# Nanobody variants against a DUF427 domain-containing protein

The nanobody covers a surface of the DUF427 domain-containing protein built from strands and their connecting loops, where aromatic side chains lie among polar groups, a glutamate and a lysine. In the starting design, CDR3 supplies most of the contacts, while CDR1, CDR2 and a framework tryptophan gather around one target tryptophan. All structures and binding effects described here come from computation, and only experiments could confirm them.

Target sequence: MKAIWNDVVIAESNDTVEVEGNHYFPFDSIKQEYFKKTDLTTFCGWKGMANYYSVNVNGKINKDCAWYYAKPNDAASKIKGMVAFWNGIKIK

Starting nanobody: QVQLVETGGGLVQPGGSLRLSCTASGFTSDIYLDNWVRQAPGKGLEWLSGINSDGTEKYYVDSVKGRFTISRDNAKNTLYLQMNSLQPDDTAVYFCARQVYWKGNTGGSEHYWGQGTQVTVSS

Backbone model:
Amino acid sequence: MKAIWNDVVIAESNDTVEVEGNHYFPFDSIKQEYFKKTDLTTFCGWKGMANYYSVNVNGKINKDCAWYYAKPNDAASKIKGMVAFWNGIKIK
Amino acid sequence: QVQLVETGGGLVQPGGSLRLSCTASGFTSDIYLDNWVRQAPGKGLEWLSGINSDGTEKYYVDSVKGRFTISRDNAKNTLYLQMNSLQPDDTAVYFCARQVYWKGNTGGSEHYWGQGTQVTVSS
């Protein structure tokens, strides 16, 4: 499975986990040079607090387009630190 | 225009059971998580259980697992919490809450709350 922004593969793995229709990529499968942590946080009752990345590929920035749970609640422990994408990031 | 209304609270003896109901109206999204949350006297909010919109995934905090069962009847737009083996420390106001997920991102949501229903466990 691949995540693509501005025609560049920014994550690729066969070990993604699907939760609630979102595909979570292992942290070691992301091209970290394209990712920058942001200040956005959101909350889910059973998963916990999400933190966000923006992605910049060749100067094209997609703000807050990826999220992860650094310290998920126990029910979501299987996706700890894994990265999911939205906001126009292509998943193939 | 959206509304969540809880019913079924009351007084029950230790070891007893109650079934809470929450009726939803006015919602247009089908991508959401319904939740039960409680607030004991002098304490903060405690998330207890969640269920997705088609009822295929259910989540529980460890402290209620095996005693509480979340369910839904989508024909009635109603969420339930069956509470068994109730103890005095389960005394709280119980709220239903709906997390309507952002499109394409279940990491984010709009939160909607009912008014709460009192559960008192006492001899």
């Amino acid at each position: 499975m691949k995540a693509i922004w501005n025609d560049v593969v920014i994550a690729e793995s066969n070990d993604t986990v699907e939760v609630e229709g979102n595909h979570y990529f292992p942290f070691d499968s992301i091209k970290q040079e394209y990712f920058k942590k942001t200040d956005l946080t959101t909350f889910c009752g059973w998963k916990g607090m999400a933190n966000y990345y923006s992605v910049n590929v060749n100067g094209k920035i997609n703000k807050d387009c990826a999220w992860y749970y650094a310290k998920p609640n126990d029910a979501a422990s299987k996706i700890k630190g894994m990265v999911a994408f939205w906001n126009g990031i292509k998943i193939k | 225009q959206v509304q969540l209304v809880e019913t079924g609270g009351g007084l029950v003896q230790p070891g007893g059971s109650l079934r809470l109901s929450c009726t939803a109206s006015g919602f247009t999204s089908d991508i959401y998580l319904d939740n039960w949350v409680r607030q004991a006297p002098g304490k903060g909010l405690e998330w207890l259980s969640g269920i997705n919109s088609d009822g295929t995934e259910k989540y529980y905090v460890d402290s209620v697992k095996g005693r509480f069962t979340i369910s839904r009847d989508n024909a009635k737009n109603t969420l339930y919490l069956q509470m068994n083996s109730l103890q005095p420390d389960d005394t709280a106001v119980y709220f239903c809450a709906r997390q309507v997920y952002w499109k394409g991102n279940t990491g984010g949501s709009e939160h909607y709350w009912g008014q709460g229903t009192q559960v008192t466990v006492s001899s």

Residues are numbered sequentially along each chain, not by an antibody scheme. Each variant is one replacement in the incumbent, the best nanobody so far, and is compared with it.

(1) Glutamate in place of Gln99, in CDR3, is expected to help. Like the glutamine, it rests against target Cys44 and hydrogen-bonds to the backbone of target Gly45. The unchanged contacts do not explain the gain, although a charged carboxylate may accept a backbone hydrogen bond more strongly than a neutral amide. This variant becomes the incumbent.

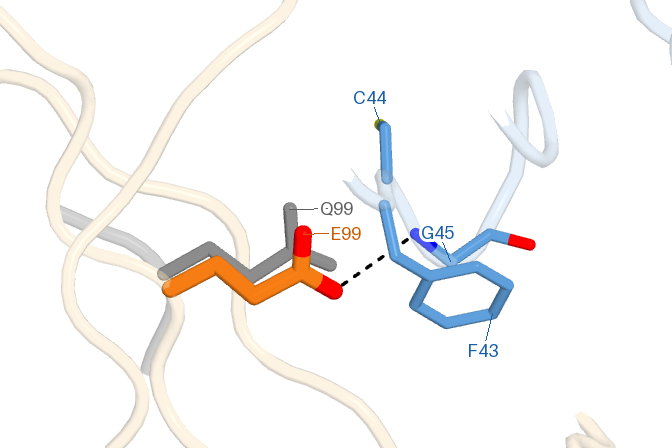
Glutamate (orange) in place of Gln99 (gray), with target Phe43, Cys44 and Gly45 in blue. Dashes in these pictures mark polar contacts in a single prediction; the text follows the consensus of the predictions, so the two can differ.

(2) With arginine in place of Tyr101, also in CDR3, the nanobody is predicted to bind more tightly. The tyrosine lies against target Glu20 and hydrogen-bonds to it, whereas the arginine forms a salt bridge with that residue. The new positive charge also sits near target Lys47, but the pairing with Glu20 appears to outweigh any repulsion. Arg101 is carried forward with Glu99.

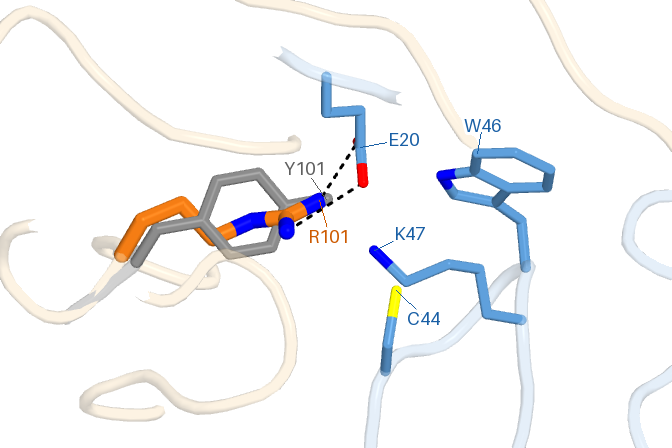
Arginine in place of Tyr101, beside target Glu20, Trp46 and Lys47.

(3) Phenylalanine in place of Trp102 is expected to hurt considerably. The CDR3 tryptophan sits against target Thr42 and Trp86, while the smaller ring only grazes Trp86. The lost packing may contribute, though it does not establish that side-chain size is what matters here. The incumbent keeps Trp102.

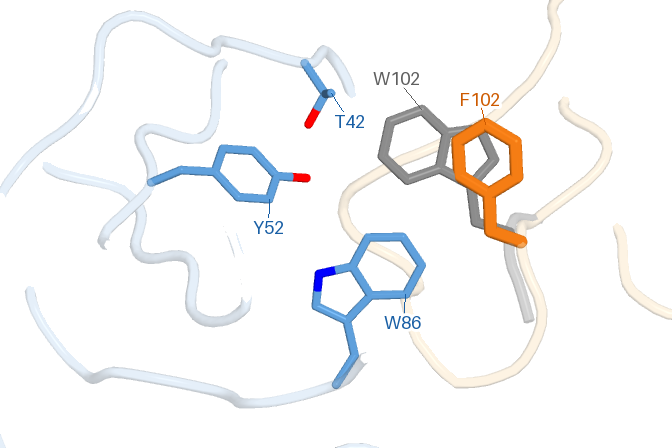
Phenylalanine in place of Trp102, with target Thr42, Tyr52 and Trp86.

(4) A variant with glutamate in place of Arg101 is predicted to bind far more weakly. It has no reliable modelled position on the target, so its contacts cannot be read. The charge reversal would remove the salt bridge and set one carboxylate beside another at target Glu20, a likely penalty that nearby target Lys47 does not seem to offset. Arg101 stays.

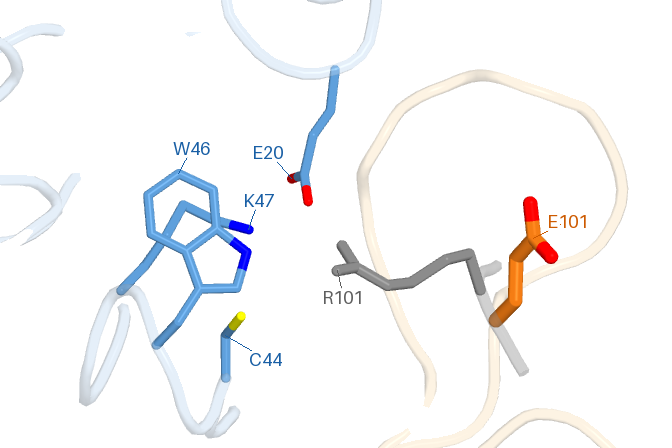
Glutamate in place of Arg101, near target Glu20 and Lys47.

(5) Glycine in place of Ser109, in CDR3, is expected to help. The serine only brushes target Phe43, whereas the glycine forms a backbone-to-backbone hydrogen bond with it, and binder Thr106 and Gly107 gain backbone hydrogen bonds to target Tyr69. Glycine's conformational freedom plausibly lets the loop settle against the target strand. Binder Asp62 also moves away from the like charge of target Asp74, while packing is lost between binder Leu33 and target Trp46 and between binder Trp102 and target Thr42. Gly109 joins the incumbent.

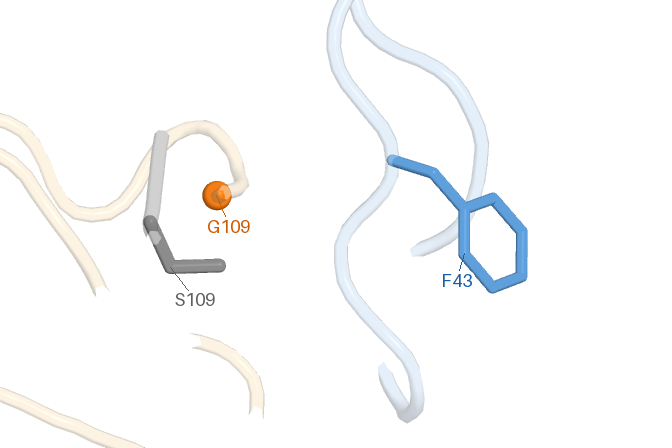
Glycine in place of Ser109, next to target Phe43.

(6) Proline in place of Thr106 leads to much weaker predicted binding, and the complex cannot be modelled with confidence. In the incumbent, this CDR3 threonine lies against target Glu20, hydrogen-bonds through its side chain to target Asn22, and makes backbone hydrogen bonds to target Asn22, Lys47 and Tyr69. Proline has neither a hydroxyl nor a backbone NH and restricts the chain's geometry, so it probably dismantles this network. Thr106 is retained.

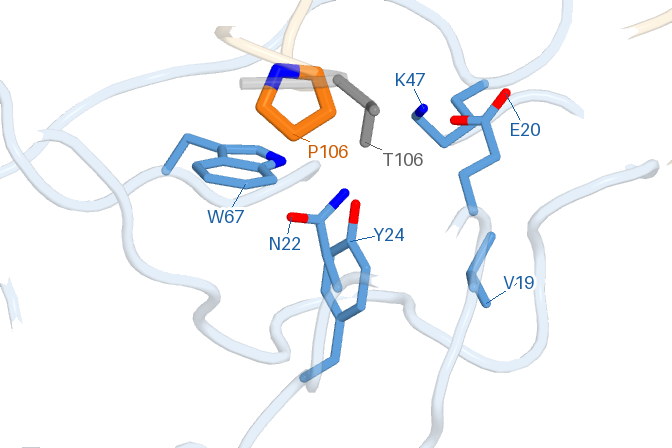
Proline in place of Thr106, among target Glu20, Asn22, Tyr24 and Lys47.

(7) Tyrosine in place of Gly109 is expected to hurt substantially. The new side chain hydrogen-bonds to target Glu20 and Lys47 and leans on target Cys44. However, the backbone bond to target Phe43 disappears, as do those from binder Thr106 and Gly107 to target Tyr69. The added side-chain contacts seem a poor exchange for a closely seated backbone, and the incumbent stands.

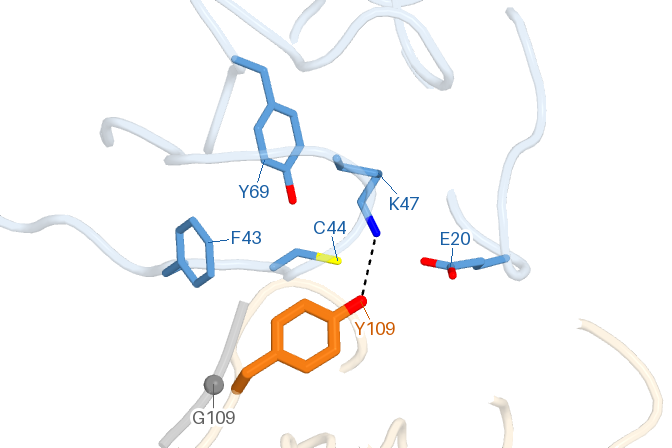
Tyrosine in place of Gly109, with target Glu20, Phe43, Cys44, Lys47 and Tyr69.

(8) With glycine in place of Lys103, the nanobody is predicted to bind much more weakly, and its placement becomes uncertain. The lysine makes only glancing contact with target Trp86, so direct contacts do not account for a loss this large. A glycine here may leave CDR3 too flexible to hold its shape. The replacement is dropped.

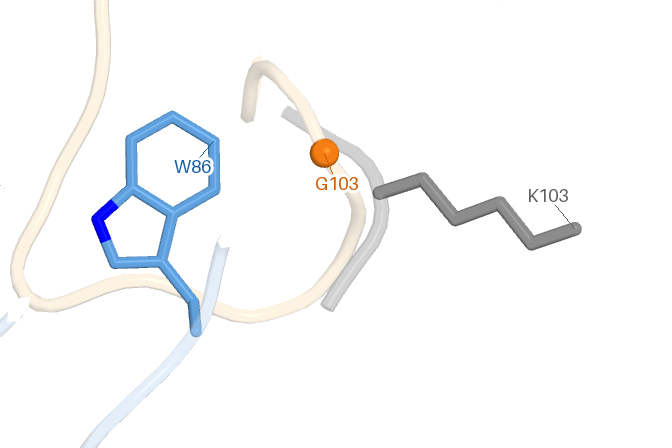
Glycine in place of Lys103, beside target Trp86.

(9) Tryptophan in place of Gly109 is expected to hurt severely. No dependable bound arrangement emerges, whereas the glycine pairs its backbone with that of target Phe43. Taken with the serine and tyrosine results, this suggests that the loop fits best with no side chain at this position. Gly109 remains.

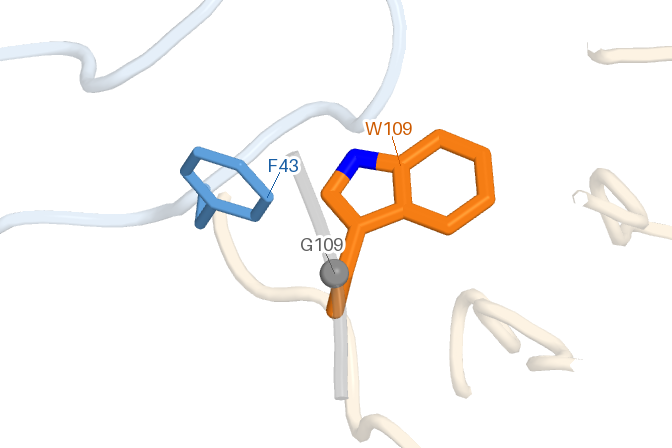
Tryptophan in place of Gly109, laid onto the earlier design's pose beside target Phe43.

(10) Far weaker binding is predicted for histidine in place of Gly107, and the model cannot settle on how this variant meets the target. The CDR3 glycine makes backbone hydrogen bonds to target Thr42 and Tyr69. So close an approach probably leaves little room for an imidazole ring. The incumbent is unchanged.

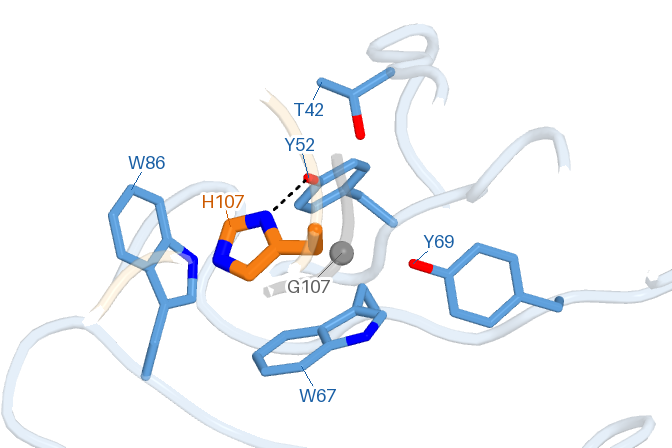
Histidine in place of Gly107, with target Thr42, Tyr52, Trp67 and Tyr69.

(11) Glycine in place of Tyr59, in CDR2, is expected to hurt greatly. The tyrosine rests on target Trp46, a loop residue that binder Trp47 also contacts from the framework, and without it the nanobody has no well-defined position. Removing the ring probably uncovers part of this hydrophobic patch and may also loosen CDR2. The variant is set aside.

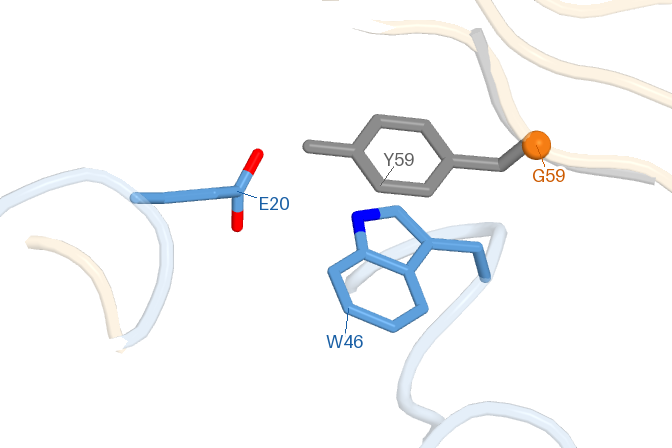
Glycine in place of Tyr59, overlaid on the earlier design's pose with target Glu20 and Trp46.

(12) A nanobody with tyrosine in place of Asn105 is predicted to bind far more weakly. The CDR3 asparagine hydrogen-bonds to target Tyr52 and fits against target Trp67 and Trp86. Tyrosine keeps these contacts and adds packing on Tyr52. Binder Leu33 and Trp47 gain packing on target Trp46 and Ala75, respectively, and binder Thr106 gains a hydrogen bond to target Lys47. Against this, binder Trp102 loses its packing on target Trp86, and binder Thr106 and Gly107 lose their backbone bonds to target Tyr69. The larger ring appears to fit at its neighbors' expense, and Asn105 is kept.

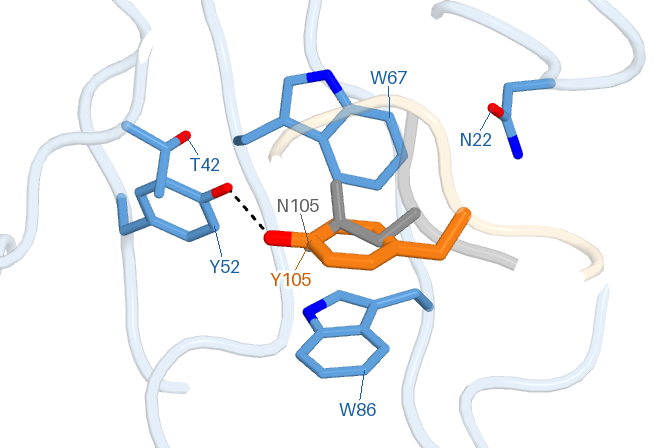
Tyrosine in place of Asn105, among target Tyr52, Trp67 and Trp86.

(13) Threonine in place of Gly108 is expected to hurt badly and yields no trustworthy model of the complex. This CDR3 glycine lightly touches target Thr42, Phe43, Cys44 and Tyr69. A branched side chain may crowd those residues or disfavor the bend that the loop takes here. The incumbent retains Gly108.

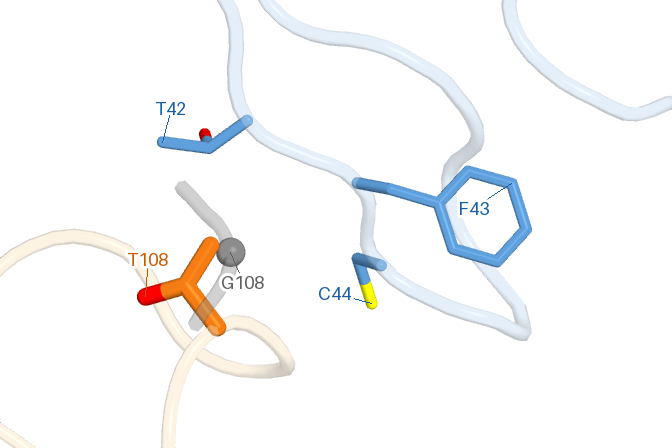
Threonine in place of Gly108, alongside target Thr42, Phe43 and Cys44.

(14) With alanine in place of Tyr59, predicted binding is much weaker and the bound orientation is unresolved. Alanine avoids the extra flexibility of glycine, but its methyl group cannot cover target Trp46 as the tyrosine does. The missing ring is therefore the likelier cause of both losses. Alanine is not carried forward.

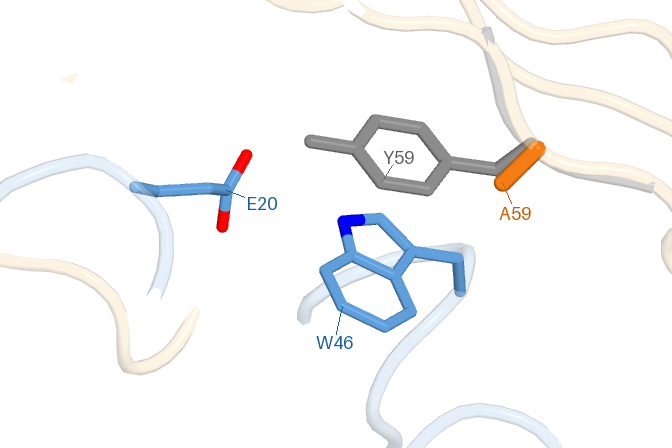
Alanine in place of Tyr59, set on the earlier design's pose near target Glu20 and Trp46.

(15) Valine in place of Trp102 is expected to make little difference. It lies against target Trp86 as the tryptophan does, which suggests that keeping this contact matters more than size or aromaticity. The contacts do not show why valine manages this when phenylalanine does not, and the two are tested in different incumbents. With no clear gain, Trp102 stays.

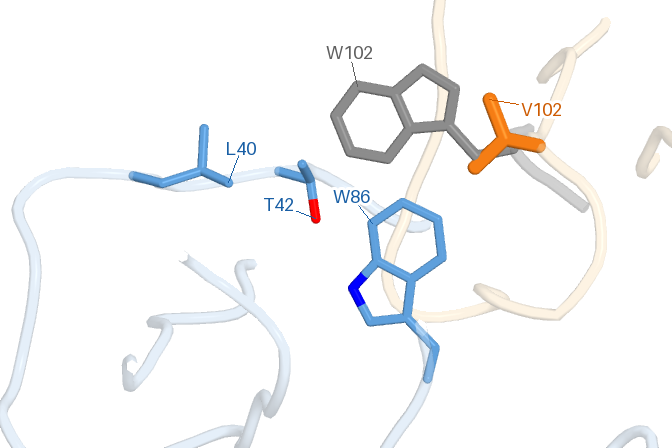
Valine in place of Trp102, with target Leu40, Thr42 and Trp86.

(16) The variant with leucine in place of Gly107 is predicted to bind much more weakly and cannot be placed reliably. A hydrophobic side chain thus fares as poorly as the polar histidine. The backbone bonds to target Thr42 and Tyr69 probably depend on glycine's small size or on the backbone angles it permits. Gly107 is kept.

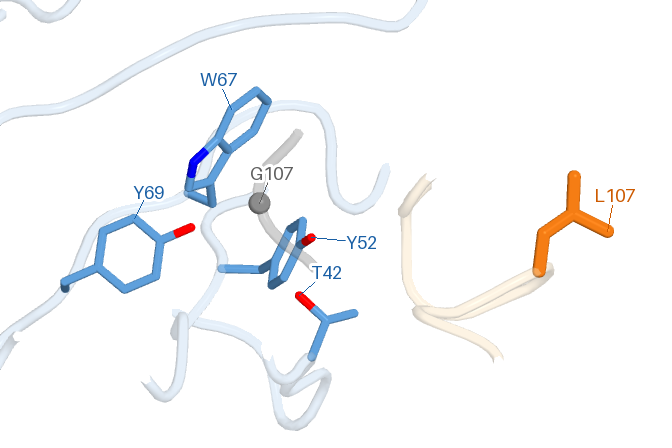
Leucine in place of Gly107, superimposed on the earlier design's pose with target Thr42 and Tyr69.

(17) Tryptophan in place of Asn105 is expected to hurt considerably. It preserves the hydrogen bond to target Tyr52 and lies against target Tyr52, Trp67 and Trp86, while binder Leu33 regains contact with target Trp46. As with tyrosine, however, binder Trp102 no longer rests on target Trp86. This shared loss suggests that large rings displace Trp102, though it may not explain the whole penalty. The incumbent holds.

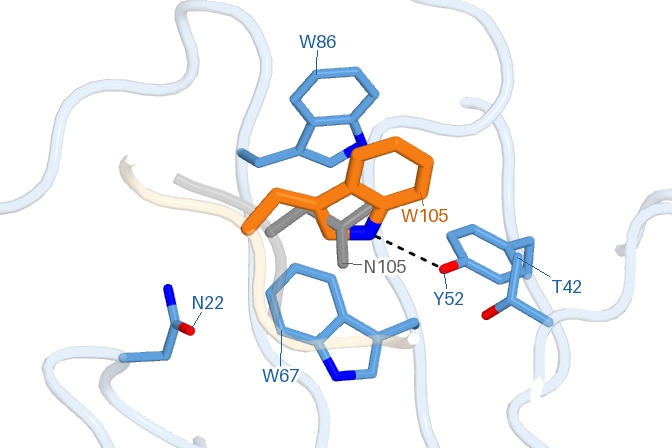
Tryptophan in place of Asn105, beside target Tyr52, Trp67 and Trp86.

(18) For isoleucine in place of Asn105, the prediction is far weaker binding, with no convincing bound structure. Isoleucine is fairly close to asparagine in size, but it branches near the backbone and its side chain cannot hydrogen-bond to target Tyr52. Despite its aromatic lining, the site appears to prefer a residue that is both compact and polar. Asn105 remains.

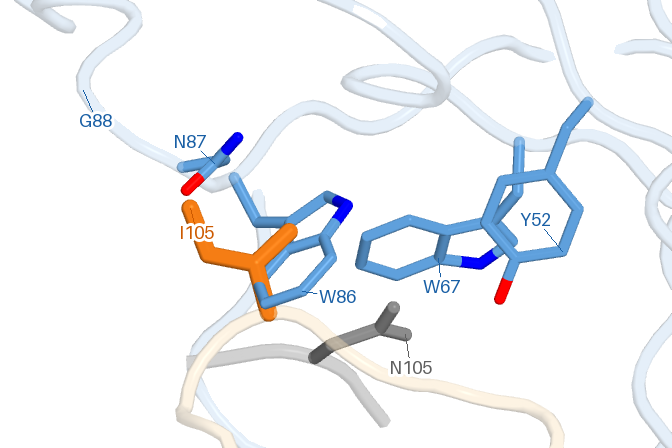
Isoleucine in place of Asn105, laid onto the earlier design's pose among target Tyr52, Trp67 and Trp86.

(19) Phenylalanine in place of Tyr59 is expected to help. The ring still rests on target Trp46 and now also meets target Glu20. Binder Glu57 comes to lie against Glu20 too, despite their like charges. Removing the hydroxyl while keeping the ring may let CDR2 sit closer to the target. This variant becomes the incumbent.

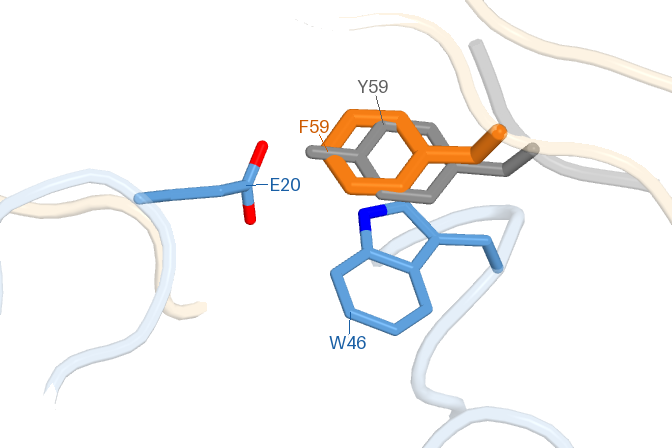
Phenylalanine in place of Tyr59, with target Glu20 and Trp46.

The best design of the series combines Phe59, Glu99, Arg101 and Gly109. It is predicted to bind far more tightly than the starting nanobody, and its interface is modelled with confidence. In that model, binder Trp102 contacts both Thr42 and Trp86 of the target, and binder His111 lies against target Phe43.

Final nanobody: QVQLVETGGGLVQPGGSLRLSCTASGFTSDIYLDNWVRQAPGKGLEWLSGINSDGTEKFYVDSVKGRFTISRDNAKNTLYLQMNSLQPDDTAVYFCAREVRWKGNTGGGEHYWGQGTQVTVSS

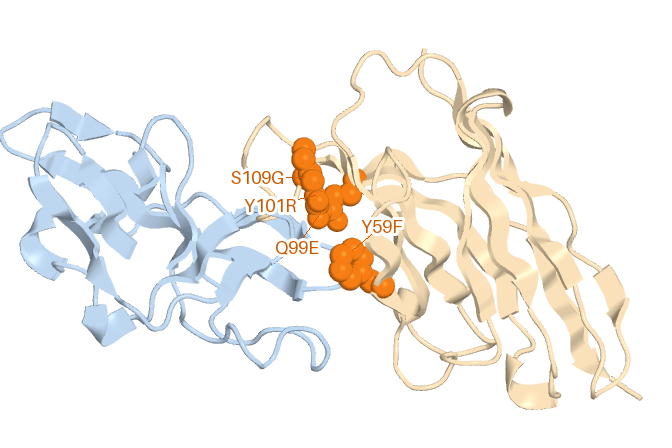
The whole final complex, with the target in pale blue, the nanobody in pale orange and the side chains that differ from the start as orange spheres.

Against this target, the predictions favor a CDR3 whose backbone lies directly on the surface. Binder Gly104 and Thr106 hydrogen-bond to target Asn22, with Thr106 also reaching target Lys47 and Tyr69, and glycines at binder positions 107 to 109 bring the chain against target Thr42, Phe43 and Tyr69. Around this segment, the preferred binder side chains are glutamate at 99 for the backbone of target Gly45, a positively charged arginine at 101 for target Glu20, and a compact, polar asparagine at 105 among target Tyr52, Trp67 and Trp86. Binder position 102 appears to need hydrophobic contact with target Trp86, which tryptophan or valine provides. Target Trp46 is best covered by binder Trp47 and an aromatic ring at 59, preferably phenylalanine.

The predictions disfavor a negative charge at binder position 101, phenylalanine at 102, glycine at 103, large rings or isoleucine at 105, proline at 106, added side chains at 107 to 109, and very small residues at 59. Extra side-chain contacts are not expected to help when they cost the loop its existing backbone bonds or packing.